Biochemist: The target is a DUF721 domain-containing protein from the Bacteroidota/Chlorobiota group: MLSGFKSIKEVFENEPKLRGIRSVVKESLAVYDFFIIFPEFKKAVIPQKVEKKRLFLKIENPVWRNELKFKETEIVKKINSHFKTEIIKWIKFIS

The starting nanobody, numbered sequentially along its chain, is: QVQLVESGGGLVQPGGSLRLSCVDSRSFSYYYTRNWYRQAPGKERELVAALFLGGLTIYADSVKGRFTISRDNAKNTVYLQMRDLKPEDTAVYYCNLFDFVTLDDGPWGQGTQVTVSS

Structure prediction before any mutation:
Amino acid sequence: MLSGFKSIKEVFENEPKLRGIRSVVKESLAVYDFFIIFPEFKKAVIPQKVEKKRLFLKIENPVWRNELKFKETEIVKKINSHFKTEIIKWIKFIS
Amino acid sequence: QVQLVESGGGLVQPGGSLRLSCVDSRSFSYYYTRNWYRQAPGKERELVAALFLGGLTIYADSVKGRFTISRDNAKNTVYLQMRDLKPEDTAVYYCNLFDFVTLDDGPWGQGTQVTVSS
């Protein structure tokens, strides 16, 4: 319910439920936007989840998994740049 | 640079209905909130309605029950369905995107005039 807010930012500051939703959304962003950021990985990589700023990537092909491990820093940087804030710090590559 | 484009304003009698549209040709990310504001002459701009991820909607008390915000994802269009319009709803209506992650304003439209008079 809004009773005279001037902006959506003011609504955010006065609605604790929105802060909780934003926190959940931020943890999920890397998974949800992964193929927007990396359309080239669509058939090779399955983003699983984010826990404590660690993005879990499932990669069945061991050649791809090894290749992307060497690019971890670049992948993290591109994801965080997409969101203009630090969403993740590390990647866990799993099979 | 492509901006948000509002349409659907006009002159309407009290009790009438209008549907405003806001086209976002750039497909901004799903986590941006989609918002409608209005500004009457001599008044401060005020938030009218907001649509958040997951379908959560928020309305100003003055329009609750009369206005409905919605989105057609296929058309990248946000609507404001206004019913039972009153003279105090007379204003320029603006659509806006808000970055819910960074808490910063995104783009604004140029506005569409709604005039409610008998």
């Amino acid at each position: 319910m809004l009773s005279g807010f001037k902006s959506i930012k003011e609504v955010f500051e006065n609605e604790p439920k929105l802060r909780g939703i934003r926190s959940v959304v931020k943890e999920s962003l890397a998974v949800y936007d992964f193929f927007i950021i990396f359309p080239e990985f669509k058939k090779a990589v399955i983003p699983q989840k984010v826990e404590k700023k660690r993005l879990f990537l499932k990669i069945e092909n061991p050649v791809w998994r090894n290749e992307l491990k060497f690019k971890e820093t670049e992948i993290v940087k591109k994801i965080n740049s997409h969101f203009k804030t630090e969403i993740i710090k590390w990647i866990k590559f799993i099979s | 640079q492509v901006q948000l484009v509002e349409s659907g304003g006009g002159l309407v009698q009290p009790g009438g209905s209008l549907r405003l549209s806001c086209v976002d040709s750039r497909s901004f990310s799903y986590y941006y909130t989609r918002n409608w504001y209005r500004q009457a002459p001599g008044k401060e701009r005020e938030l009218v309605a907001a649509l958040f991820l997951g379908g959560l909607t928020i309305y100003a008390d003055s329009v609750k029950g009369r206005f409905t915000i919605s989105r057609d994802n296929a058309k990248n269009t946000v609507y404001l369905q206004m019913r039972d319009l009153k003279p105090e709803d007379t204003a320029v209506y603006y659509c806006n995107l808000f970055d819910f992650v960074t808490l910063d304003d995104g783009p604004w439209g140029q506005g569409t005039q709604v005039t409610v008079s008998s």

Structural biologist: Every structure and change in binding here is predicted, not measured.

Biochemist: Are Y30W and Y59H together predicted to be enhancing, neutral or detrimental?

Structural biologist: Strongly enhancing, so this variant becomes the reference. In CDR1, Y30 lies against target L29, Y32 and D33. The larger tryptophan adds V25 and S28 and hydrogen-bonds to D33, while H59 in CDR2 only grazes target L2. The tryptophan plausibly matters more, though the substitutions come as a pair.

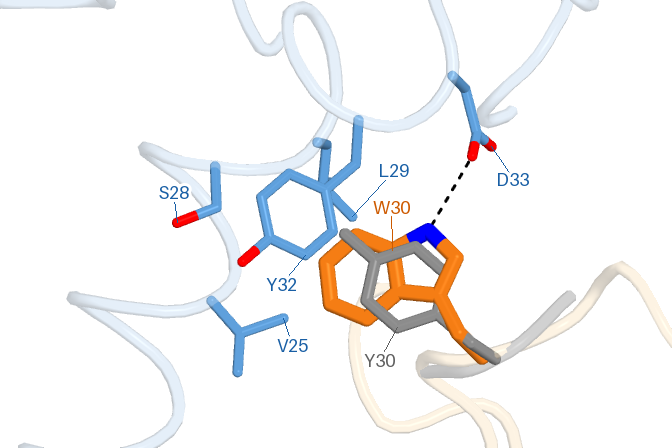
Y30W beside target V25, S28, L29, Y32 and D33, with the old side chain gray, the new one orange and target residues blue. In every panel, a dashed line is a polar contact in that particular model; the discussion ignores those that don't recur across predictions.

Biochemist: Should I expect L56I with F100I to boost binding?

Structural biologist: No, expect a steep decline; the reference stays. In CDR2, I56 sits more firmly on target L18 and I21. But in CDR3, F100 covers target F12, L18, I21, R22 and V25, and isoleucine keeps only F12 and V25. Backbone hydrogen bonds from binder positions 100 and 101 to target R22 also vanish, which may loosen the loop.

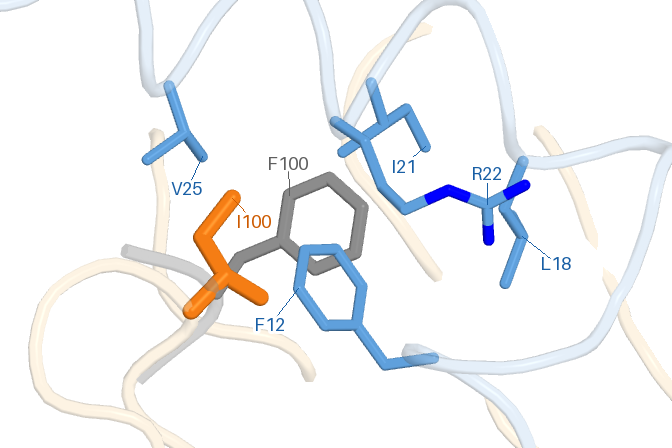
F100I with target F12, L18, I21, R22 and V25.

Biochemist: Do F52V, G54L, F100I and G106L compromise predicted recognition?

Structural biologist: No, it improves, and this is the new reference. I100 again covers less than phenylalanine, but now keeps its backbone bond to target R22. In CDR2, V52 trades target I8 and L18 for F12, which binder T33 and F98 also reach. L54 and L106 make no lasting contact. F100I is evidently tolerable in this company, perhaps because the loop stays anchored.

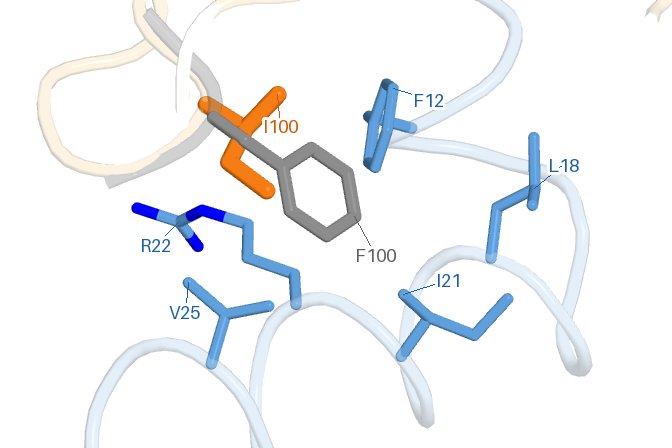
F100I with target F12, L18, I21, R22 and V25.

Biochemist: True or false: Y31N with I58L is predicted to cost binding.

Structural biologist: True, so neither is kept. N31 still touches target L29 and F83, but without a ring to cover them. Its neighbor W30 loses target V25, L29 and its side-chain bond to D33, and new CDR1 bonds to D33 apparently don't compensate. In CDR2, L58 exchanges faint contacts with target I8, V11 and L18 for L2.

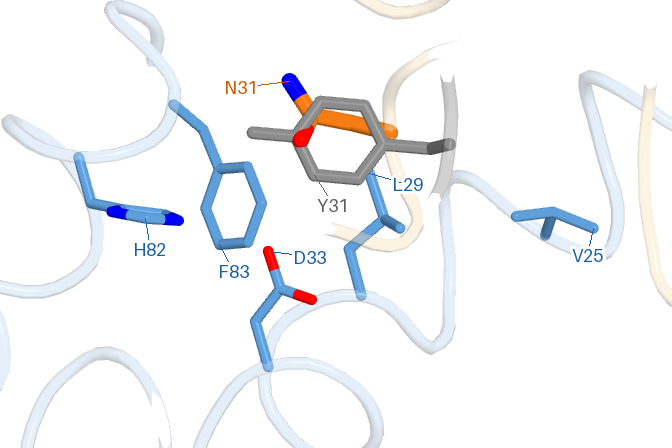
Y31N with target V25, L29, D33, H82 and F83.

Biochemist: Which way does predicted affinity move with T33I, L53F, I58L and F98H?

Structural biologist: Downward, leaving the reference unchanged. I33 adds target I8, F53 settles onto I21 and V25, and L58 reaches L2 and L18. However, F98 in CDR3 spans target I8, K9 and F12, whereas the smaller, more polar histidine holds only I8. That loss may outweigh the gains.

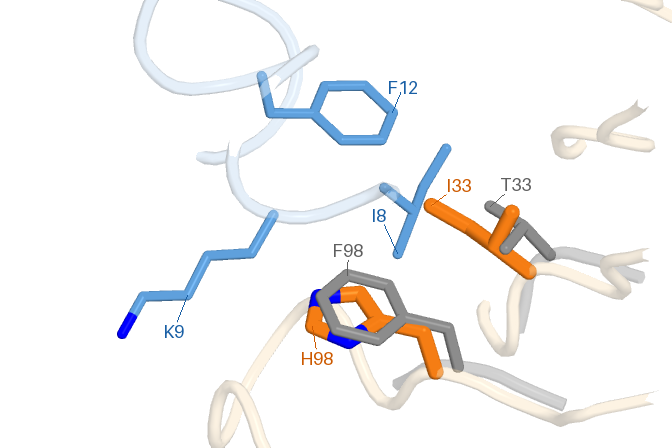
F98H and T33I with target I8, K9 and F12.

Biochemist: How would you classify the predicted effect of F98A with I100Y?

Structural biologist: Severely detrimental. Alanine removes the ring that meets target I8, K9 and F12, and tyrosine adds bulk where I100 meets F12 and V25. The variant cannot be placed reliably on the target, so there are no new contacts to interpret.

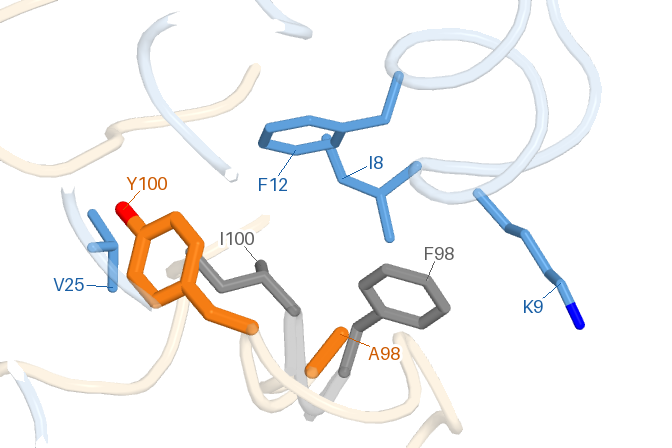
I100Y and F98A with target I8, K9, F12 and V25.

Biochemist: Would you expect a boost from T33S, L53P, L56I and I58L?

Structural biologist: Yes, a boost is likely, and all four enter the reference. I56 firms up against target I21, L58 engages L2 and L18, and the previously idle L54 now rests on I21 and V24. S33 and P53 touch the target only lightly. I infer that CDR2 fits this hydrophobic surface better as a whole, since L56I and I58L each appeared earlier in losing combinations.

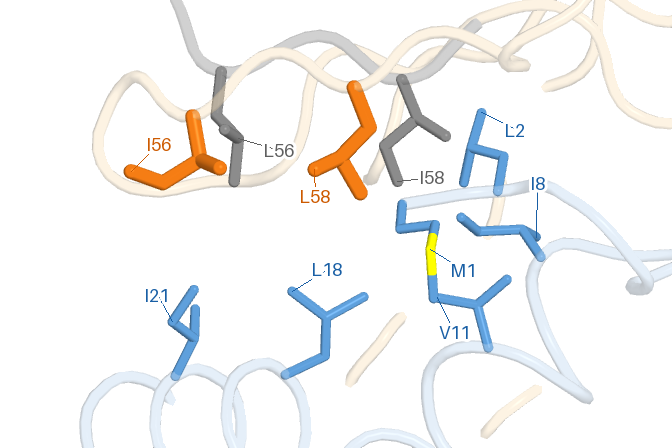
I58L and L56I with target M1, L2, I8, V11, L18 and I21.

Biochemist: Is recognition predicted to suffer with L54Y, L58V, F98Y and L103F?

Structural biologist: Yes, it suffers. Y54, Y98 and F103 touch the same target residues as their predecessors, so their bulk finds no new partner. The shorter V58 gives up target L2 and L18 for V11, while the binder's framework loses its hold on L2 and S3. Weaker anchoring of the target's N-terminus may be the cost.

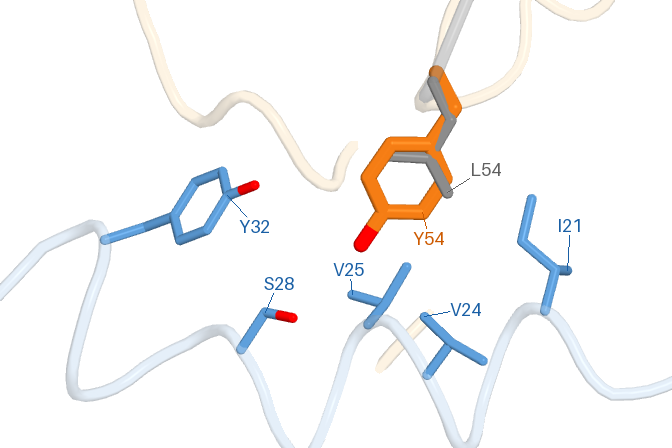
L54Y with target I21, V24, V25, S28 and Y32.

Biochemist: True or false: N35V, H59F, F98I and D105W would lose binding in the model.

Structural biologist: True, and heavily. W105 gains a firm contact with target I8, but V35 loosens from it, I98 loses K9 and F12, and F59 makes no stable contact. The whole binder shifts, and framework Y37 loses target S7 and its hydrogen bond to the I8 backbone. Remodelling around I8 seems to unseat the interface.

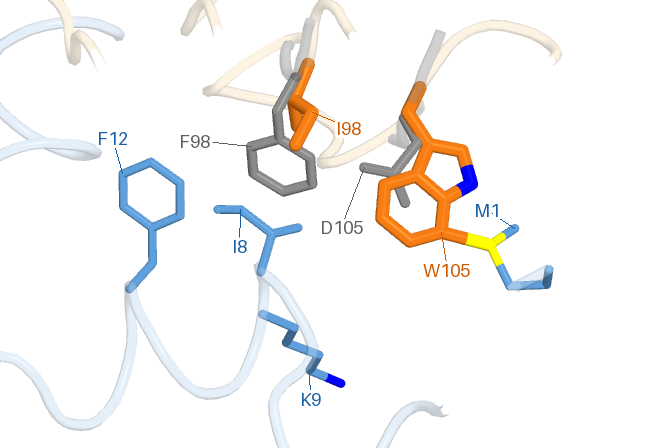
F98I and D105W with target M1, I8, K9 and F12.

Biochemist: Where does computed affinity go with L58A and L103Y?

Structural biologist: Down. In CDR3, Y103 keeps leucine's contact with target R22 and adds hydrogen bonds to E13 and the K9 backbone. Meanwhile A58 no longer reaches target L18, and binder L54 loses V24. Exposed hydrogen bonds compete with water and may not repay lost hydrophobic contact.

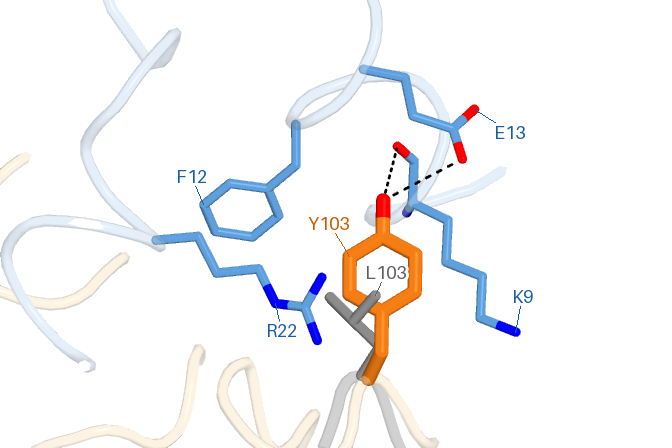
L103Y with target K9, F12, E13 and R22.

Biochemist: Enhancing, neutral or detrimental in the predictions: S33Y, N35A, I56Y and I100Y?

Structural biologist: Strongly detrimental. Y33 presses on target I8 and F12, which serine only brushes, and Y100 adds side-chain contact with R22. A35 and Y56 keep their old partners. Yet binder L47, L54 and L58 lose target I8, I21 and L2 respectively, suggesting that the new rings displace their neighbors.

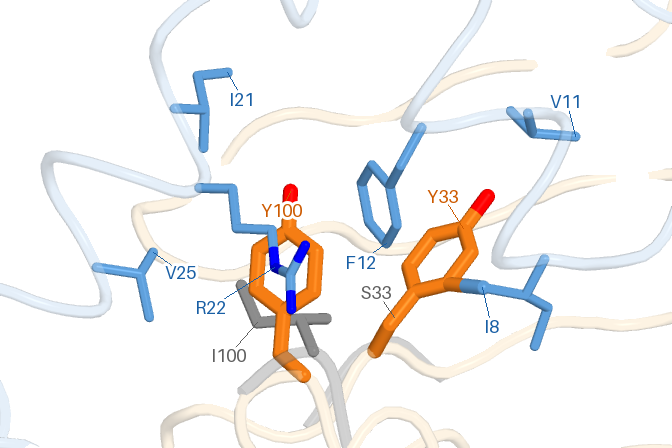
I100Y and S33Y with target I8, V11, F12, I21, R22 and V25.

Biochemist: Should I expect tighter binding from S33T with V52L?

Structural biologist: No, expect a decline. T33 meets target F12 more firmly, and L52 adds L18 to valine's contact with F12. But binder L54 comes off target I21, V24 and V25 altogether. Extra bulk here may prop CDR2 away from that helix.

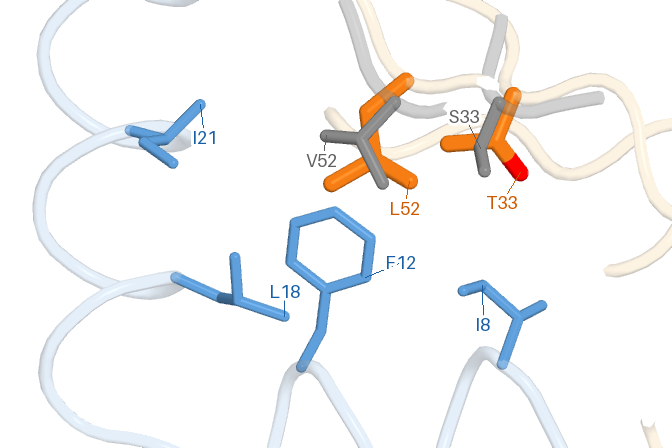
V52L and S33T with target I8, F12, L18 and I21.

Biochemist: Do W30R, V52I, L58I and D105G compromise recognition in the model?

Structural biologist: Yes, badly. R30 forms a salt bridge with target D33 but loses tryptophan's contacts with V25 and S28. I52 keeps target F12, I58 loses L18, and G105 gives up a faint touch on I8. Charge pairing probably cannot replace a broad ring here, though the other substitutions may share the blame.

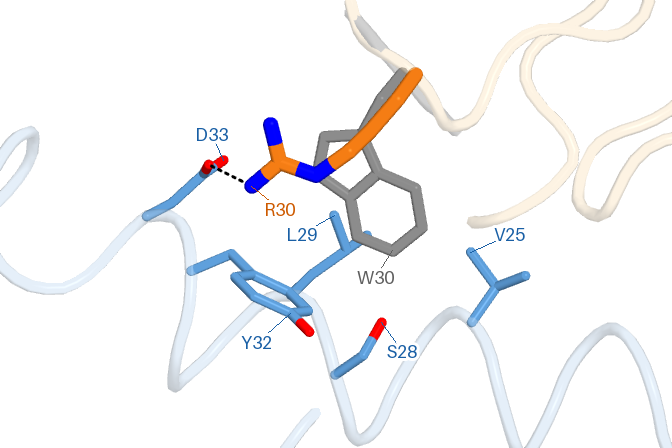
W30R with target V25, S28, L29, Y32 and D33.

Biochemist: True or false: S29P, V52F, L54G and H59Y carry a predicted cost in binding.

Structural biologist: True, a large one. F52 reaches target I8 and L18 as well as F12, but glycine erases L54's contacts with I21, V24 and V25. Neither P29 nor Y59 engages the target, and binder D61 loses its bond to S3. Although L54 arrived without lasting contacts, it now appears important.

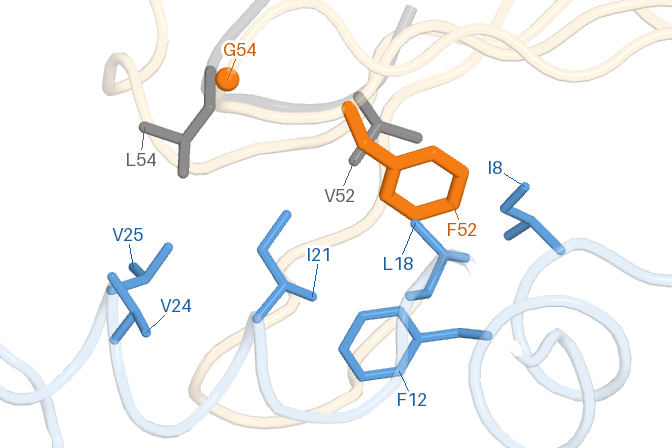
V52F and L54G with target I8, F12, L18, I21, V24 and V25.

Biochemist: In which direction do N35Y, L54F, F98V and I100Y move predicted affinity?

Structural biologist: Sharply downward. Y35 and F54 keep their predecessors' partners, and Y100 spreads onto target I21 and R22. V98 loses target K9, and binder Y37 loses S7. Those losses seem modest for such a drop, so the contacts explain it only partly.

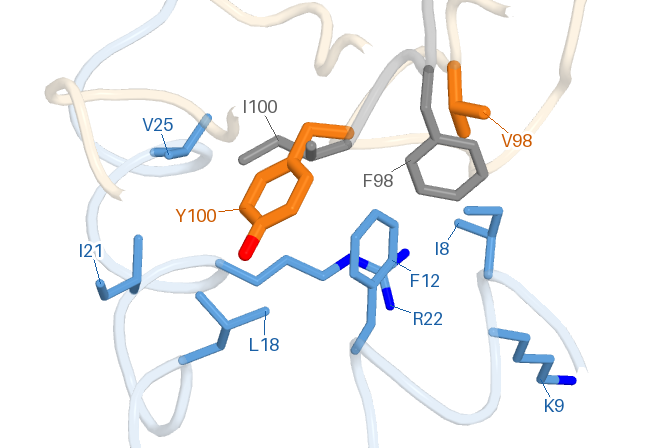
I100Y and F98V with target I8, K9, F12, L18, I21, R22 and V25.

Biochemist: How do the predictions classify S33M, V52P, L58M and I100V?

Structural biologist: As detrimental. M58 adds target E15, and V100 preserves isoleucine's contacts. However, P52 leaves target F12 for L18, M33 touches only I8, and binder L54 loses V24. A less snug CDR2 is one possible reason.

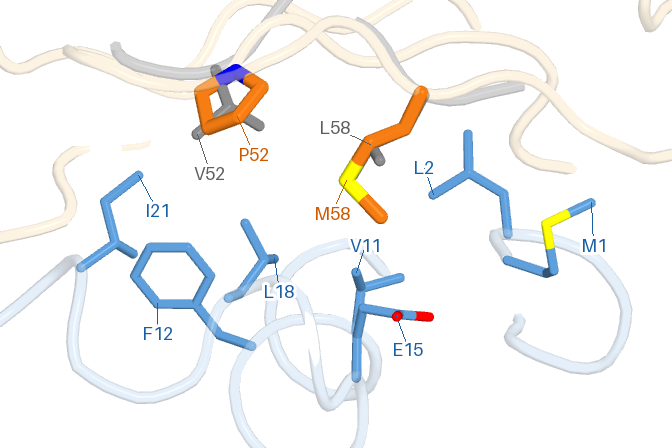
L58M and V52P with target M1, L2, V11, F12, E15, L18 and I21.

Biochemist: Is a boost expected from F98Y with L103H?

Structural biologist: No, a decline. Y98 retains target I8, K9 and F12, and H103 stays against R22 while adding a hydrogen bond to it. The contacts don't explain the drop. Both side chains are more polar, so shedding their water may cost more.

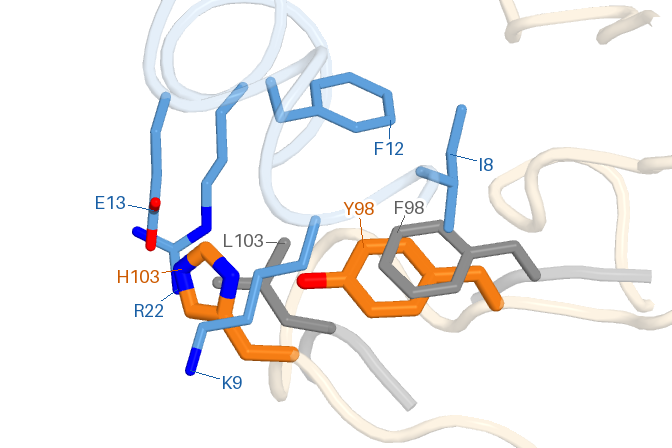
F98Y and L103H with target I8, K9, F12, E13 and R22.

Biochemist: Would L58F, F98L, T102I and L103K harm predicted recognition?

Structural biologist: Yes. F58 moves from target L2 and L18 to F5 and V11, and K103 brings a positive charge close to target R22, where repulsion is likely. L98 keeps phenylalanine's partners and I102 engages target K84 and T85, but that doesn't rescue the variant.

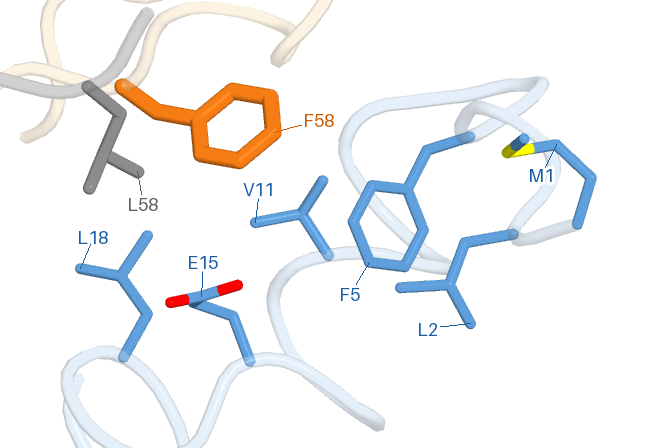
L58F with target M1, L2, F5, V11, E15 and L18.

Biochemist: True or false: V52I, L54I, F98I and I100W would weaken modelled binding.

Structural biologist: True, greatly. W100 adds side-chain contact with target I21 and R22. But I52 and I98 both leave target F12, I98 also loses K9, and I54 loses V24 and V25. One large ring apparently cannot make up for losses across both loops.

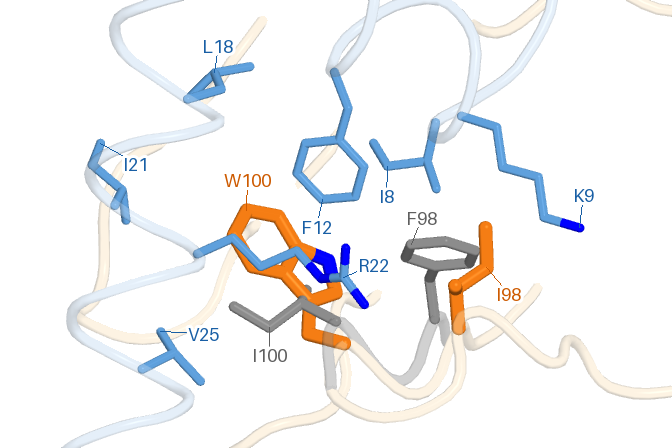
I100W and F98I with target I8, K9, F12, L18, I21, R22 and V25.

Biochemist: Which design comes out best overall?

Structural biologist: The reference established by T33S, L53P, L56I and I58L, which also carries Y30W, F52V, G54L, Y59H, F100I and G106L. Its interface is confidently modelled, and it is predicted to bind far better than the start: QVQLVESGGGLVQPGGSLRLSCVDSRSFSWYYSRNWYRQAPGKERELVAALVPLGITLHADSVKGRFTISRDNAKNTVYLQMRDLKPEDTAVYYCNLFDIVTLDDLPWGQGTQVTVSS

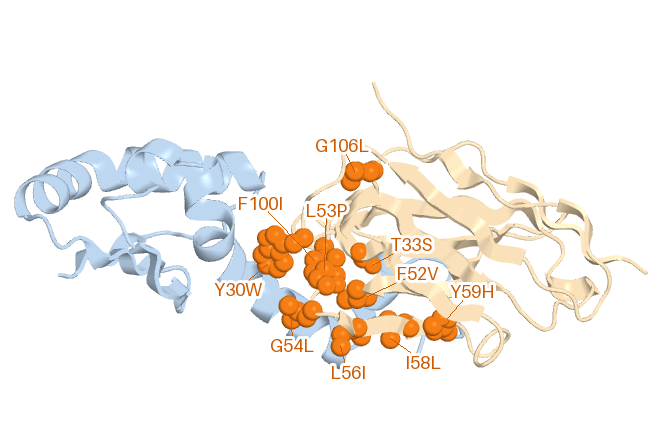
The final complex, with the target pale blue, the binder pale orange and side chains that differ from the start as orange spheres.

Biochemist: What does this target want from a binder?

Structural biologist: The predictions favor closely fitted hydrophobic coverage, though substitutions always come in groups, so individual preferences are inferences. In CDR1, they favor tryptophan at 30, covering target V25 to Y32 and bonding to D33, with Y31 against L29 and F83. In CDR2, they favor a compact V52 on target F12 and aliphatic side chains at 54, 56 and 58, covering L2, L18, I21 and V24. In CDR3, they favor phenylalanine at 98 across target I8, K9 and F12, isoleucine at 100, and leucine at 103 beside R22. Backbone bonds from binder 100 and 101 to target R22, and the framework bond from Y37 to the I8 backbone, look worth preserving.

They disfavor replacing F98, adding tyrosine or tryptophan at 100, crowding positions 33 and 52, removing L54's side chain, and placing positive charge beside target R22. An extra contact is a poor bargain when it pulls neighboring residues off the target.